A nanobody against the protein component of ribonuclease P

The site considered here, on the ribonuclease P protein component of a Chlamydiota bacterium, poses a problem of mixed chemistry. Aromatic and aliphatic side chains lie among hydroxyls, amides and charges, so a binder must cover nonpolar surface while compensating the polar groups it takes out of water. Every structure and outcome described here comes from a prediction, and none from an experiment.

The target sequence is MSRLKTNGEYRHLRSHSQSHFGQWIIIDYARFSNEESRYGITVTKKFGKAHERNRFKRIVREAFRLAPLPEGIWMNIRPLKKPQSTLDIKSDLDGFHTQQRAKTSC

The starting nanobody is QVQLVESGGSLVQPGGSLRLSCAASGRPFNISDTGWFRQAPGKEREFVAAINWKYGMTNYADSAKGRFTLSRDNTKNTVYLQMNSLKPDDTAVYYCAAEVRIPDGLKWPDDVYWGQGTQVTVSS

Co-folded model of the target and the binder:
């Protein structure tokens, strides 16, 4: 799984995305078949101070390392509220994965 | 400013039904995504259900699946949560949350707009 890197990639995702509300995060996502899965993190100054924003980014990166997602999904992660740990984000990612499997199994 | 107003919360017996409404008003009229969350006393706010306006896709927390149904009325900018087979564990303040899509897509919106909440109480 790789990272979204350019403004063009973020804009491409946003043009095709829908949102998934979790308990701690919002996942903006789109399916791009036959593409490697990618994720980005968007956190603004309204969320908190710089160290709080950086901590959020670190927690999200660690959660993605622990939560294997299927290929072909581009995601942008935004905070809904301040998580206490990586496990909070992982819980939301696991819930997202379960919902995505249910939608494709129908 | 977008304002969200929840309504429809009341006291019901176990097994009863309620329909909650979340009406949006204010400057932006294009709601992107609408979610329902709830908070029981002494607990953290938890996700219940969400609907995407553009695609109409819904998702539900495990606790809501099979009992709760989302629907929308685009002409009234209103989302409905039909709650059936209510249990005492469903007692909480129910909040709607909405994301307003902005026309320039370079950045995601900063703000999720929250309503004031509507109390649902399920007791015998």
């Amino acid at each position: 799984m790789s990272r979204l890197k350019t403004n063009g990639e973020y804009r491409h995702l946003r043009s095709h995305s829908q949102s998934h509300f979790g308990q701690w995060i919002i996942i903006d996502y789109a399916r791009f078949s036959n593409e490697e899965s990618r994720y980005g993190i968007t956190v603004t100054k309204k969320f908190g101070k710089a160290h709080e924003r950086n901590r959020f980014k670190r927690i999200v990166r660690e959660a993605f390392r622990l939560a294997p997602l299927p290929e072909g999904i581009w995601m942008n992660i935004r905070p809904l509220k301040k998580p206490q740990s990586t496990l909070d984000i992982k819980s939301d990612l696991d819930g997202f994965h379960t919902q995505q499997r249910a939608k494709t199994s129908c | 400013q977008v304002q969200l107003v929840e309504s429809g919360g009341s006291l019901v017996q176990p097994g009863g039904s309620l329909r909650l409404s979340c009406a949006a008003s204010g400057r932006p009229f294009n709601i992107s995504d609408t979610g329902w969350f709830r908070q029981a006393p002494g607990k953290e706010r938890e996700f219940v259900a969400a609907i995407n306006w553009k695609y109409g896709m819904t998702n539900y927390a495990d606790s809501a699946k099979g009992r709760f149904t989302l629907s929308r009325d685009n002409t009234k900018n209103t989302v409905y949560l039909q709650m059936n087979s209510l249990k005492p564990d469903d007692t909480a303040v129910y909040y709607c949350a909405a994301e307003v899509r902005i026309p320039d897509g370079l950045k995601w919106p900063d703000d999720v707009y929250w309503g004031q909440g509507t109390q649902v109480t399920v007791s015998s």

Residues are numbered sequentially along each chain, without an antibody numbering scheme. All substitutions are in the binder, and each candidate is compared with the parent sequence, meaning the best design so far.

In the starting model, binder D33, F47 and A50 gather around F21 on a target strand. From CDR3, W108 lies across target helix and strand residues, while E99 forms a salt bridge with target R78. The framework also takes part, reaching target loop residues L80 and K81.

With A50I/K107A, the nanobody is predicted to bind more loosely. In the parent, A50 of CDR2 rests against target F21, and K107 of CDR3 only grazes target R14. The candidate has no reliable pose, so the effect of adding bulk at one position cannot be separated from that of removing a charge at the other. The starting sequence stays.

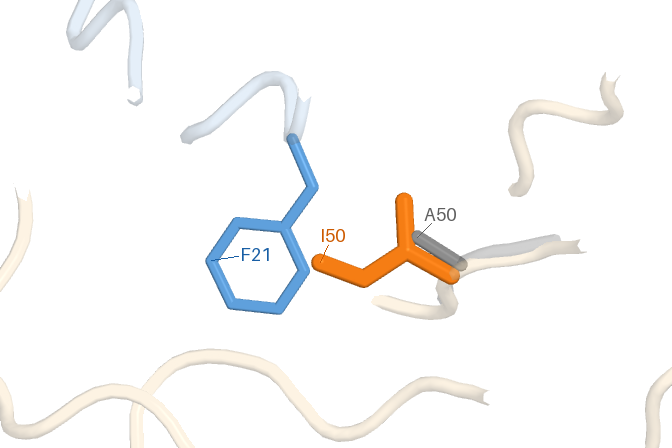
A50I beside target F21, with the variant laid onto the parent's pose; in the close-ups the old side chain is gray, the new one orange and target residues blue. These views use one predicted model apiece and draw its polar contacts as dashes; the text goes by what most predictions agree on, which may be fewer bonds.

Set against the parent sequence, G105P/W108D has inferior predicted binding and is dropped. G105 hardly meets the target, but W108 spreads over target L13, R14, D28, T42, N76 and R78, hydrogen bonding to N76. The candidate cannot be placed with confidence. Replacing a broad indole with a small carboxylate near target D28 is a plausible cause, although the proline may also constrain CDR3.

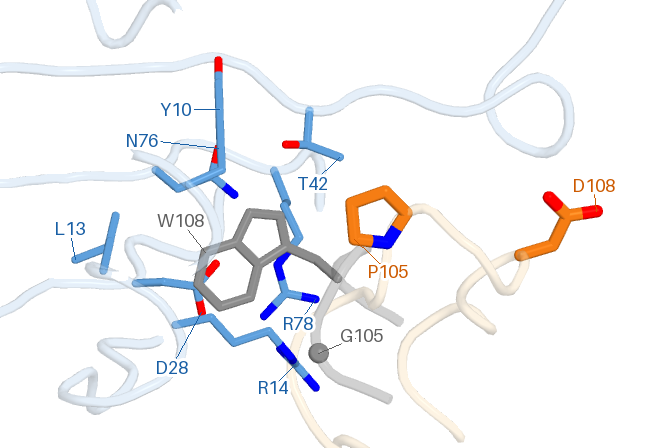
W108D and G105P laid onto the parent's pose, with target Y10, L13, R14, D28, T42, N76 and R78.

For M57S/L106S, binding is expected to improve. Position 57 in CDR2 trades methionine's contact with target K103 for a serine hydrogen bond to target Q18, while position 106 gives up a glancing contact with target R11. Elsewhere, binder F47, Y55 and E99 gain hydrogen bonds to target Q23, H16 and S19 respectively, and W108 loses its bond to target N76. Small polar side chains may suit these surroundings better than greasy ones, though neither substitution is tested alone. Both enter the parent sequence.

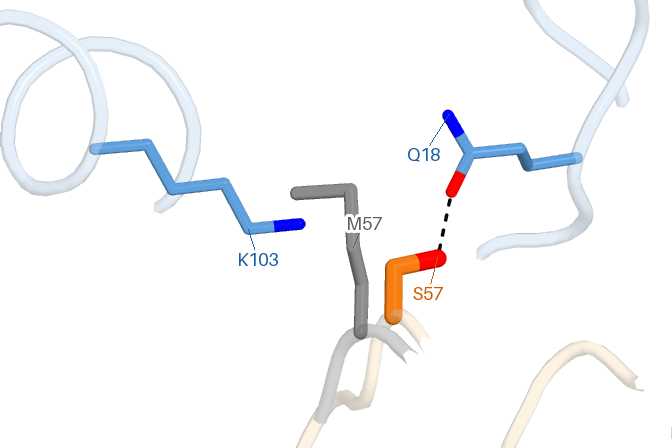
M57S with target Q18 and K103.

Given N52Q/G105D, the nanobody is predicted to bind far less readily, and the parent stands. N52 of CDR2 lies against target Q18, and G105 just brushes target R11. A longer amide might fit poorly, or aspartate might disturb the CDR3 backbone, but with no dependable pose the cause remains open.

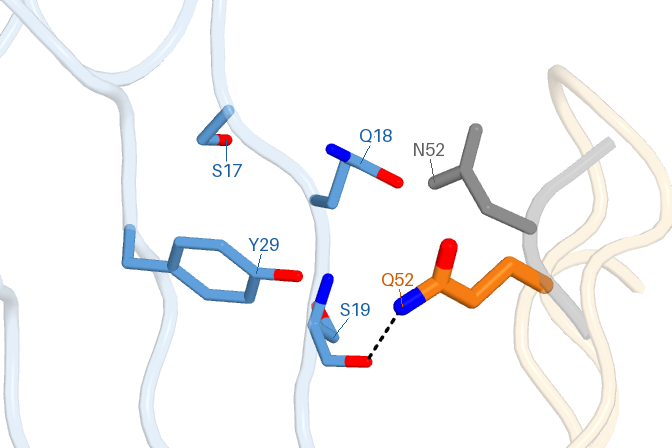
N52Q among target S17, Q18, S19 and Y29.

Carrying S57L/W108K, the modelled complex appears far less stable than the parent's, and the pair is discarded. Leucine cannot make the hydrogen bond that S57 offers target Q18. W108 in this parent covers a patch stretching from target Y10 to R78 and hydrogen bonds to target D28. Lysine could in principle pair with that aspartate, but it lacks a flat face and would bring positive charge near target R14 and R78. No convincing pose emerges, and the indole again looks like a costly thing to lose.

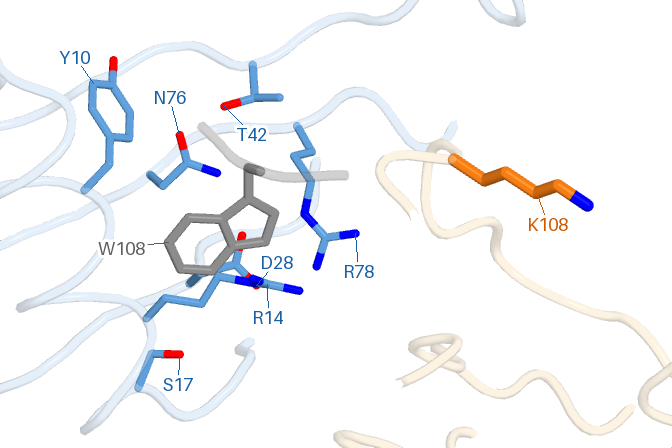
W108K laid onto the parent's pose, with target Y10, R14, S17, D28, T42, N76 and R78.

Y55L/P109S is computed to bind much more loosely and is also left behind. Y55 leans on target Q18 and hydrogen bonds to the backbone of target H16, which a leucine side chain cannot do. P109 touches target R14 and may hold the loop in shape beside W108. Either loss could matter, and the candidate's placement is too uncertain to decide between them.

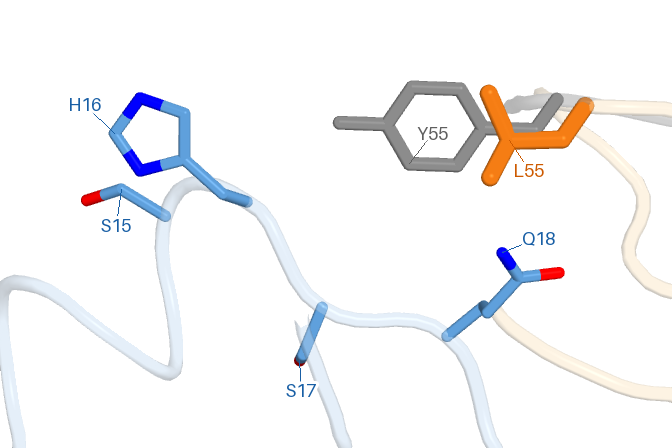
Y55L alongside target S15, H16, S17 and Q18.

Compared with the parent sequence, S32K/E99I shows far superior predicted binding. S32 of CDR1 has no steady partner, whereas the longer lysine reaches target S17 with a hydrogen bond. E99 bonds to target S19 and pairs with target R78, but also sits close to the like charge of target D28. Isoleucine gives up those interactions to lie against target F21 and I26. Relieving repulsion while covering nonpolar surface plausibly outweighs the salt bridge, though K32 may share the credit. Binder R101 also gains contact with target R14, while N59 lets go of target H20 and F21. Both substitutions are carried forward.

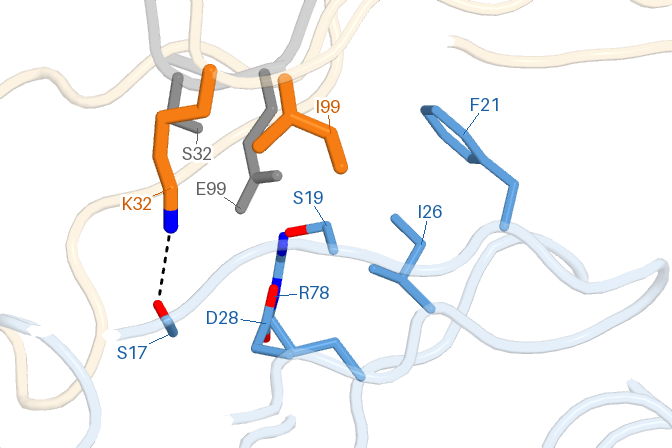
E99I and S32K with target S17, S19, F21, I26, D28 and R78.

For D33F/P109G, predicted binding deteriorates sharply, so the parent is kept. D33 of CDR1 hydrogen bonds to target S19, and P109 still meets target R14. There is no trustworthy pose to inspect, but a phenyl ring may be too large at 33, and glycine may slacken CDR3 where proline restrains it.

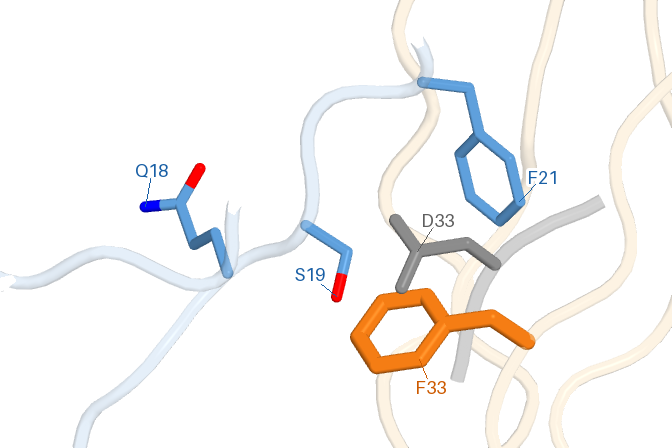
D33F facing target Q18, S19 and F21.

With A50V/D110V, the nanobody is expected to bind much less readily, and neither is retained. Valine at 50 keeps the contact with target F21, and valine at 110 replaces a charge near target D28 with packing against target R78. Those local changes look harmless and do not explain the result. The cost may lie elsewhere, since binder F47 and R101 lose hydrogen bonds to target Q23 and R14, and I99 comes away from target I26.

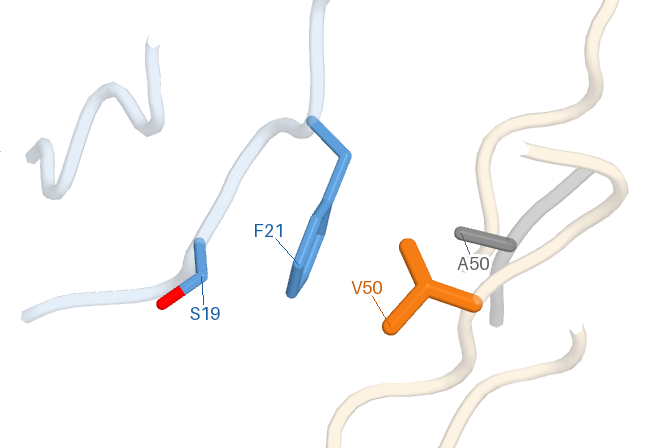
A50V next to target S19 and F21.

The complex carrying A50I/I99V is predicted to be about as stable as the parent's, which leaves the parent in place. Both positions still touch target F21, although the shorter valine no longer reaches target I26. CDR2 gains contacts with target S15, H16 and Q18 as the framework loses others with target F21, L80 and K81, perhaps an even exchange. Isoleucine at 50 can evidently be accommodated, at least in this company.

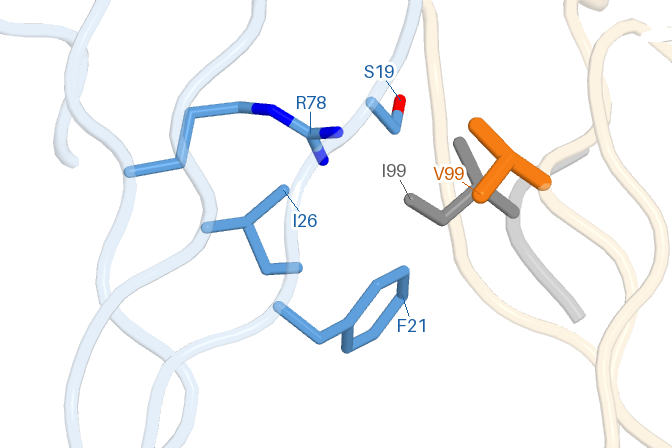
I99V with target S19, F21, I26 and R78.

D33L/G35F gives a nanobody modelled as binding far more loosely, and it is set aside. Leucine removes the hydrogen bond from D33 to target S19, while phenylalanine adds a whole ring where G35 only skims target F21. Crowding against this strand is a reasonable guess, though no reliable pose confirms it.

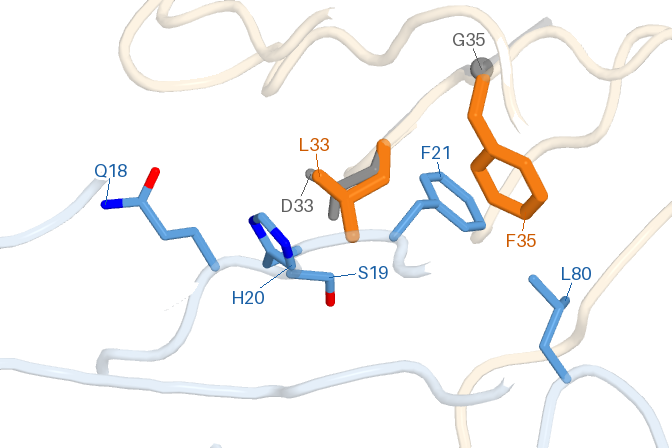
D33L and G35F laid onto the parent's pose, with target Q18, S19, H20, F21 and L80.

Against the parent sequence, Y55Q/P109L is markedly inferior in predicted binding and goes no further. It replaces the tyrosine lying on target Q18 and the proline lying on target R14, and the complex has no settled geometry. Serine, glycine and leucine at 109 have now all accompanied large losses. That points toward a need for proline, although each came with a second substitution.

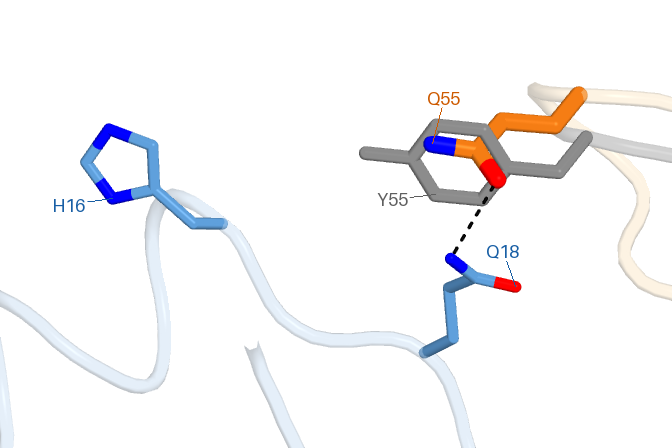
Y55Q near target H16 and Q18.

For D33V/Y55D, computed binding improves. Valine at 33 gives up the hydrogen bond to target S19 but sits against both S19 and F21. Position 55 leaves target Q18, and its new carboxylate forms a salt bridge with K103 on a target helix. Binder N52 gains a hydrogen bond to target Y29, while R101 and K107 lose contact with target R14 and Y10. A compact hydrophobe beside a ring and an acid beside a lysine both make chemical sense, and either could drive the gain. The pair joins the parent sequence. That tyrosine is dispensable here adds to the suspicion that losing P109 caused the earlier setbacks.

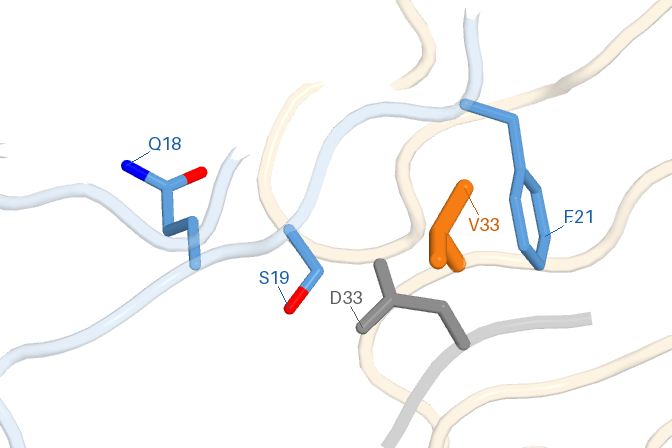
D33V facing target Q18, S19 and F21.

With T34I/D110K, the nanobody is predicted to bind about as readily as before, and the parent is unchanged. Position 34 stays at the fringe of target F21. D110 holds target R78 through a backbone hydrogen bond, whereas the lysine finds no lasting partner. Binder D111 picks up a salt bridge to that arginine, which may compensate.

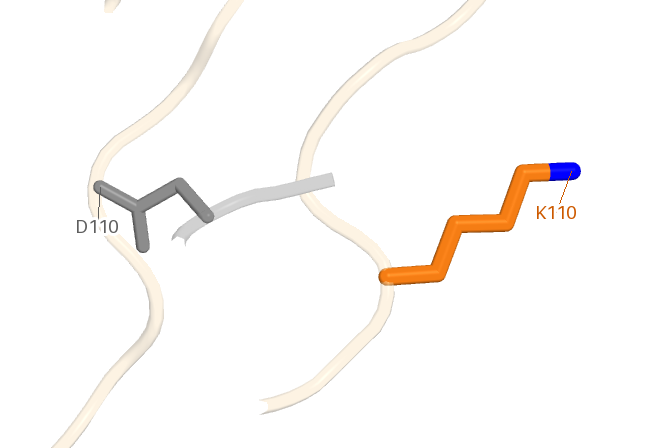
D110K with the parent laid onto the new pose, where no target residue is close enough to be drawn.

Carrying K32L/G105P, the modelled complex appears about as stable as the parent's, and the pair is not adopted. Leucine forfeits the hydrogen bonds from K32 to target S17 and S19, and proline loses the backbone bond from G105 to target R14. Binder R101 now bonds to target R14 and S17, possibly making up the difference. Since K32 can be spared here, E99I looks the likelier source of their earlier joint gain.

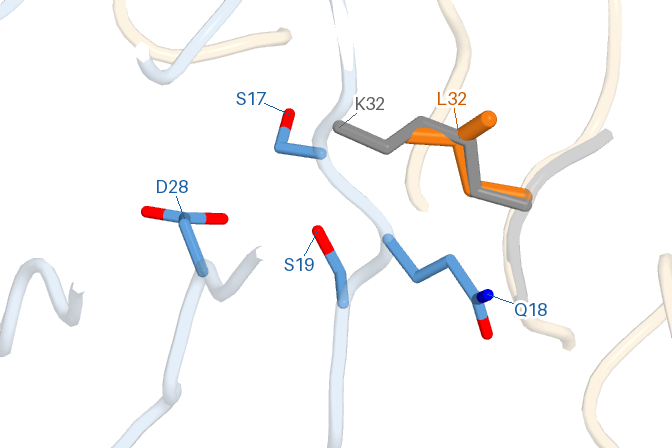
K32L with target S17, Q18, S19 and D28.

A50F/T58M is predicted to bind about as tightly as the parent, which remains in place. The ring at 50 keeps contact with target F21 and extends to target H20. Position 58 bonds to target Q99 through its backbone, so the interaction survives the change of side chain. The added packing may be offset within CDR2, where N52 loses its bond to target Y29 and D55 its packing against target K103.

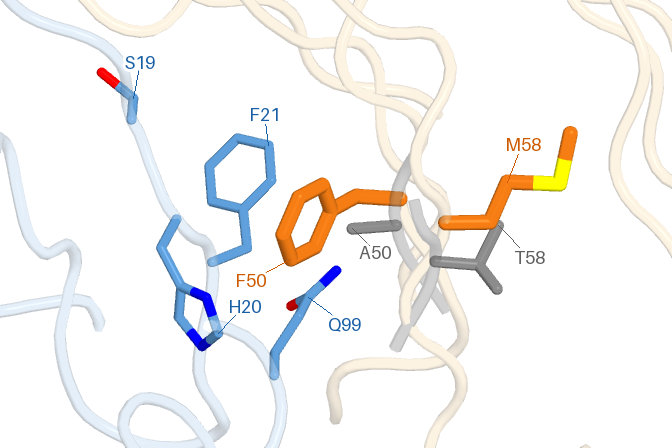
A50F and T58M with target S19, H20, F21 and Q99.

Set beside the parent sequence, S57N/I99N has far inferior predicted binding and is rejected. S57 by now hydrogen bonds to target Q99 and K103, whereas asparagine merely rests against K103. At binder position 99, asparagine still touches target F21 and bonds to target S19, D28 and R78, but loses target I26. Those new bonds may do little more than repay the cost of taking an amide out of water. This fits a preference for a hydrophobe at 99, though the loss at 57 may contribute.

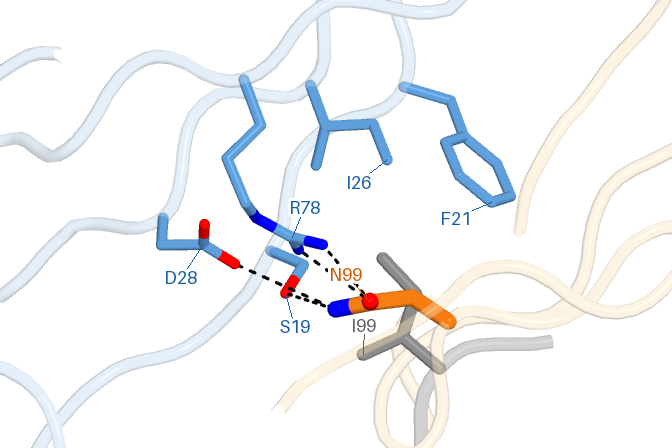
I99N among target S19, F21, I26, D28 and R78.

For V33A/I99V, binding is expected to persist essentially unchanged, and the parent is retained. Both smaller side chains still meet target S19 and F21, although the contact with target I26 goes and hydrogen bonds shift around binder K32 and R101. Nonpolar character seems to matter more here than exact size, and reaching target I26 appears optional.

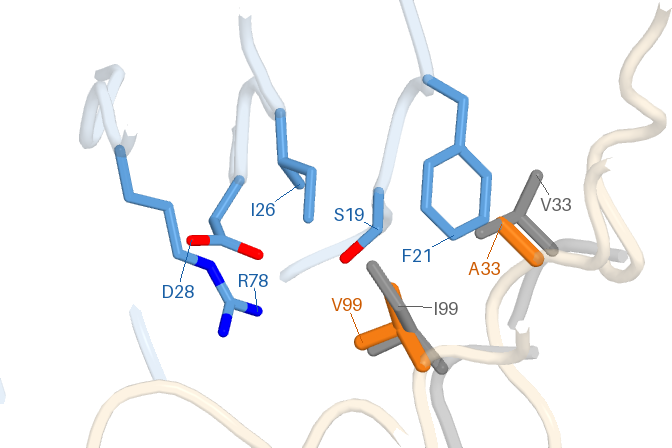
I99V and V33A with target S19, F21, I26, D28 and R78.

The best design overall carries S32K/D33V/Y55D/M57S/E99I/L106S. Its interface is modelled with confidence, and it is predicted to bind far better than the starting nanobody.

Its sequence is QVQLVESGGSLVQPGGSLRLSCAASGRPFNIKVTGWFRQAPGKEREFVAAINWKDGSTNYADSAKGRFTLSRDNTKNTVYLQMNSLKPDDTAVYYCAAIVRIPDGSKWPDDVYWGQGTQVTVSS

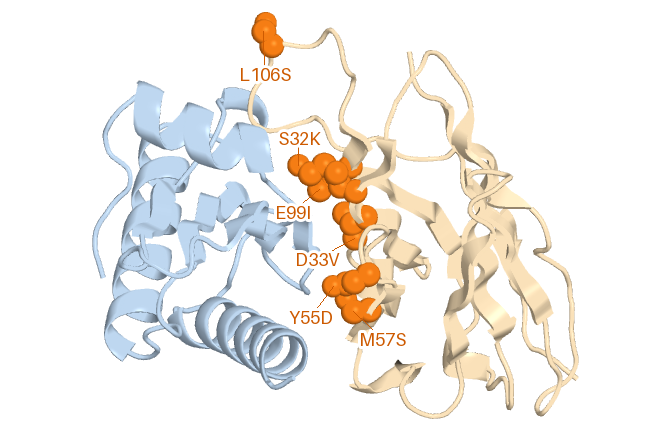
The whole final complex, with the target pale blue, the binder pale orange and side chains that differ from the start as orange spheres.

The predictions favor a binder that surrounds target F21 with nonpolar side chains, here V33, F37, F47, A50, A97, I99 and V112. Isoleucine or valine suits binder position 99, and valine or alanine suits 33. They also favor keeping W108 across target L13, R14, D28 and N76, with P109 beside it against target T42 and R78. Around these patches, the favored CDR2 is polar, with N52 bonding to target Q18 and Y29, an aspartate at 55 pairing with target K103, and a serine at 57 bonding to target Q99 and K103. Binder positions 32, 34 and 58 tolerate the alternatives tried, while 50, 105 and 110 accept changes in some combinations and not in others.

Because the substitutions come in pairs, these assignments remain inferences. Within that limit, the predictions argue against replacing W108 with a charged residue, giving up the proline at 109, adding large side chains at 33 and 35, or putting an acid or an amide at 99, even when it offers the target extra hydrogen bonds.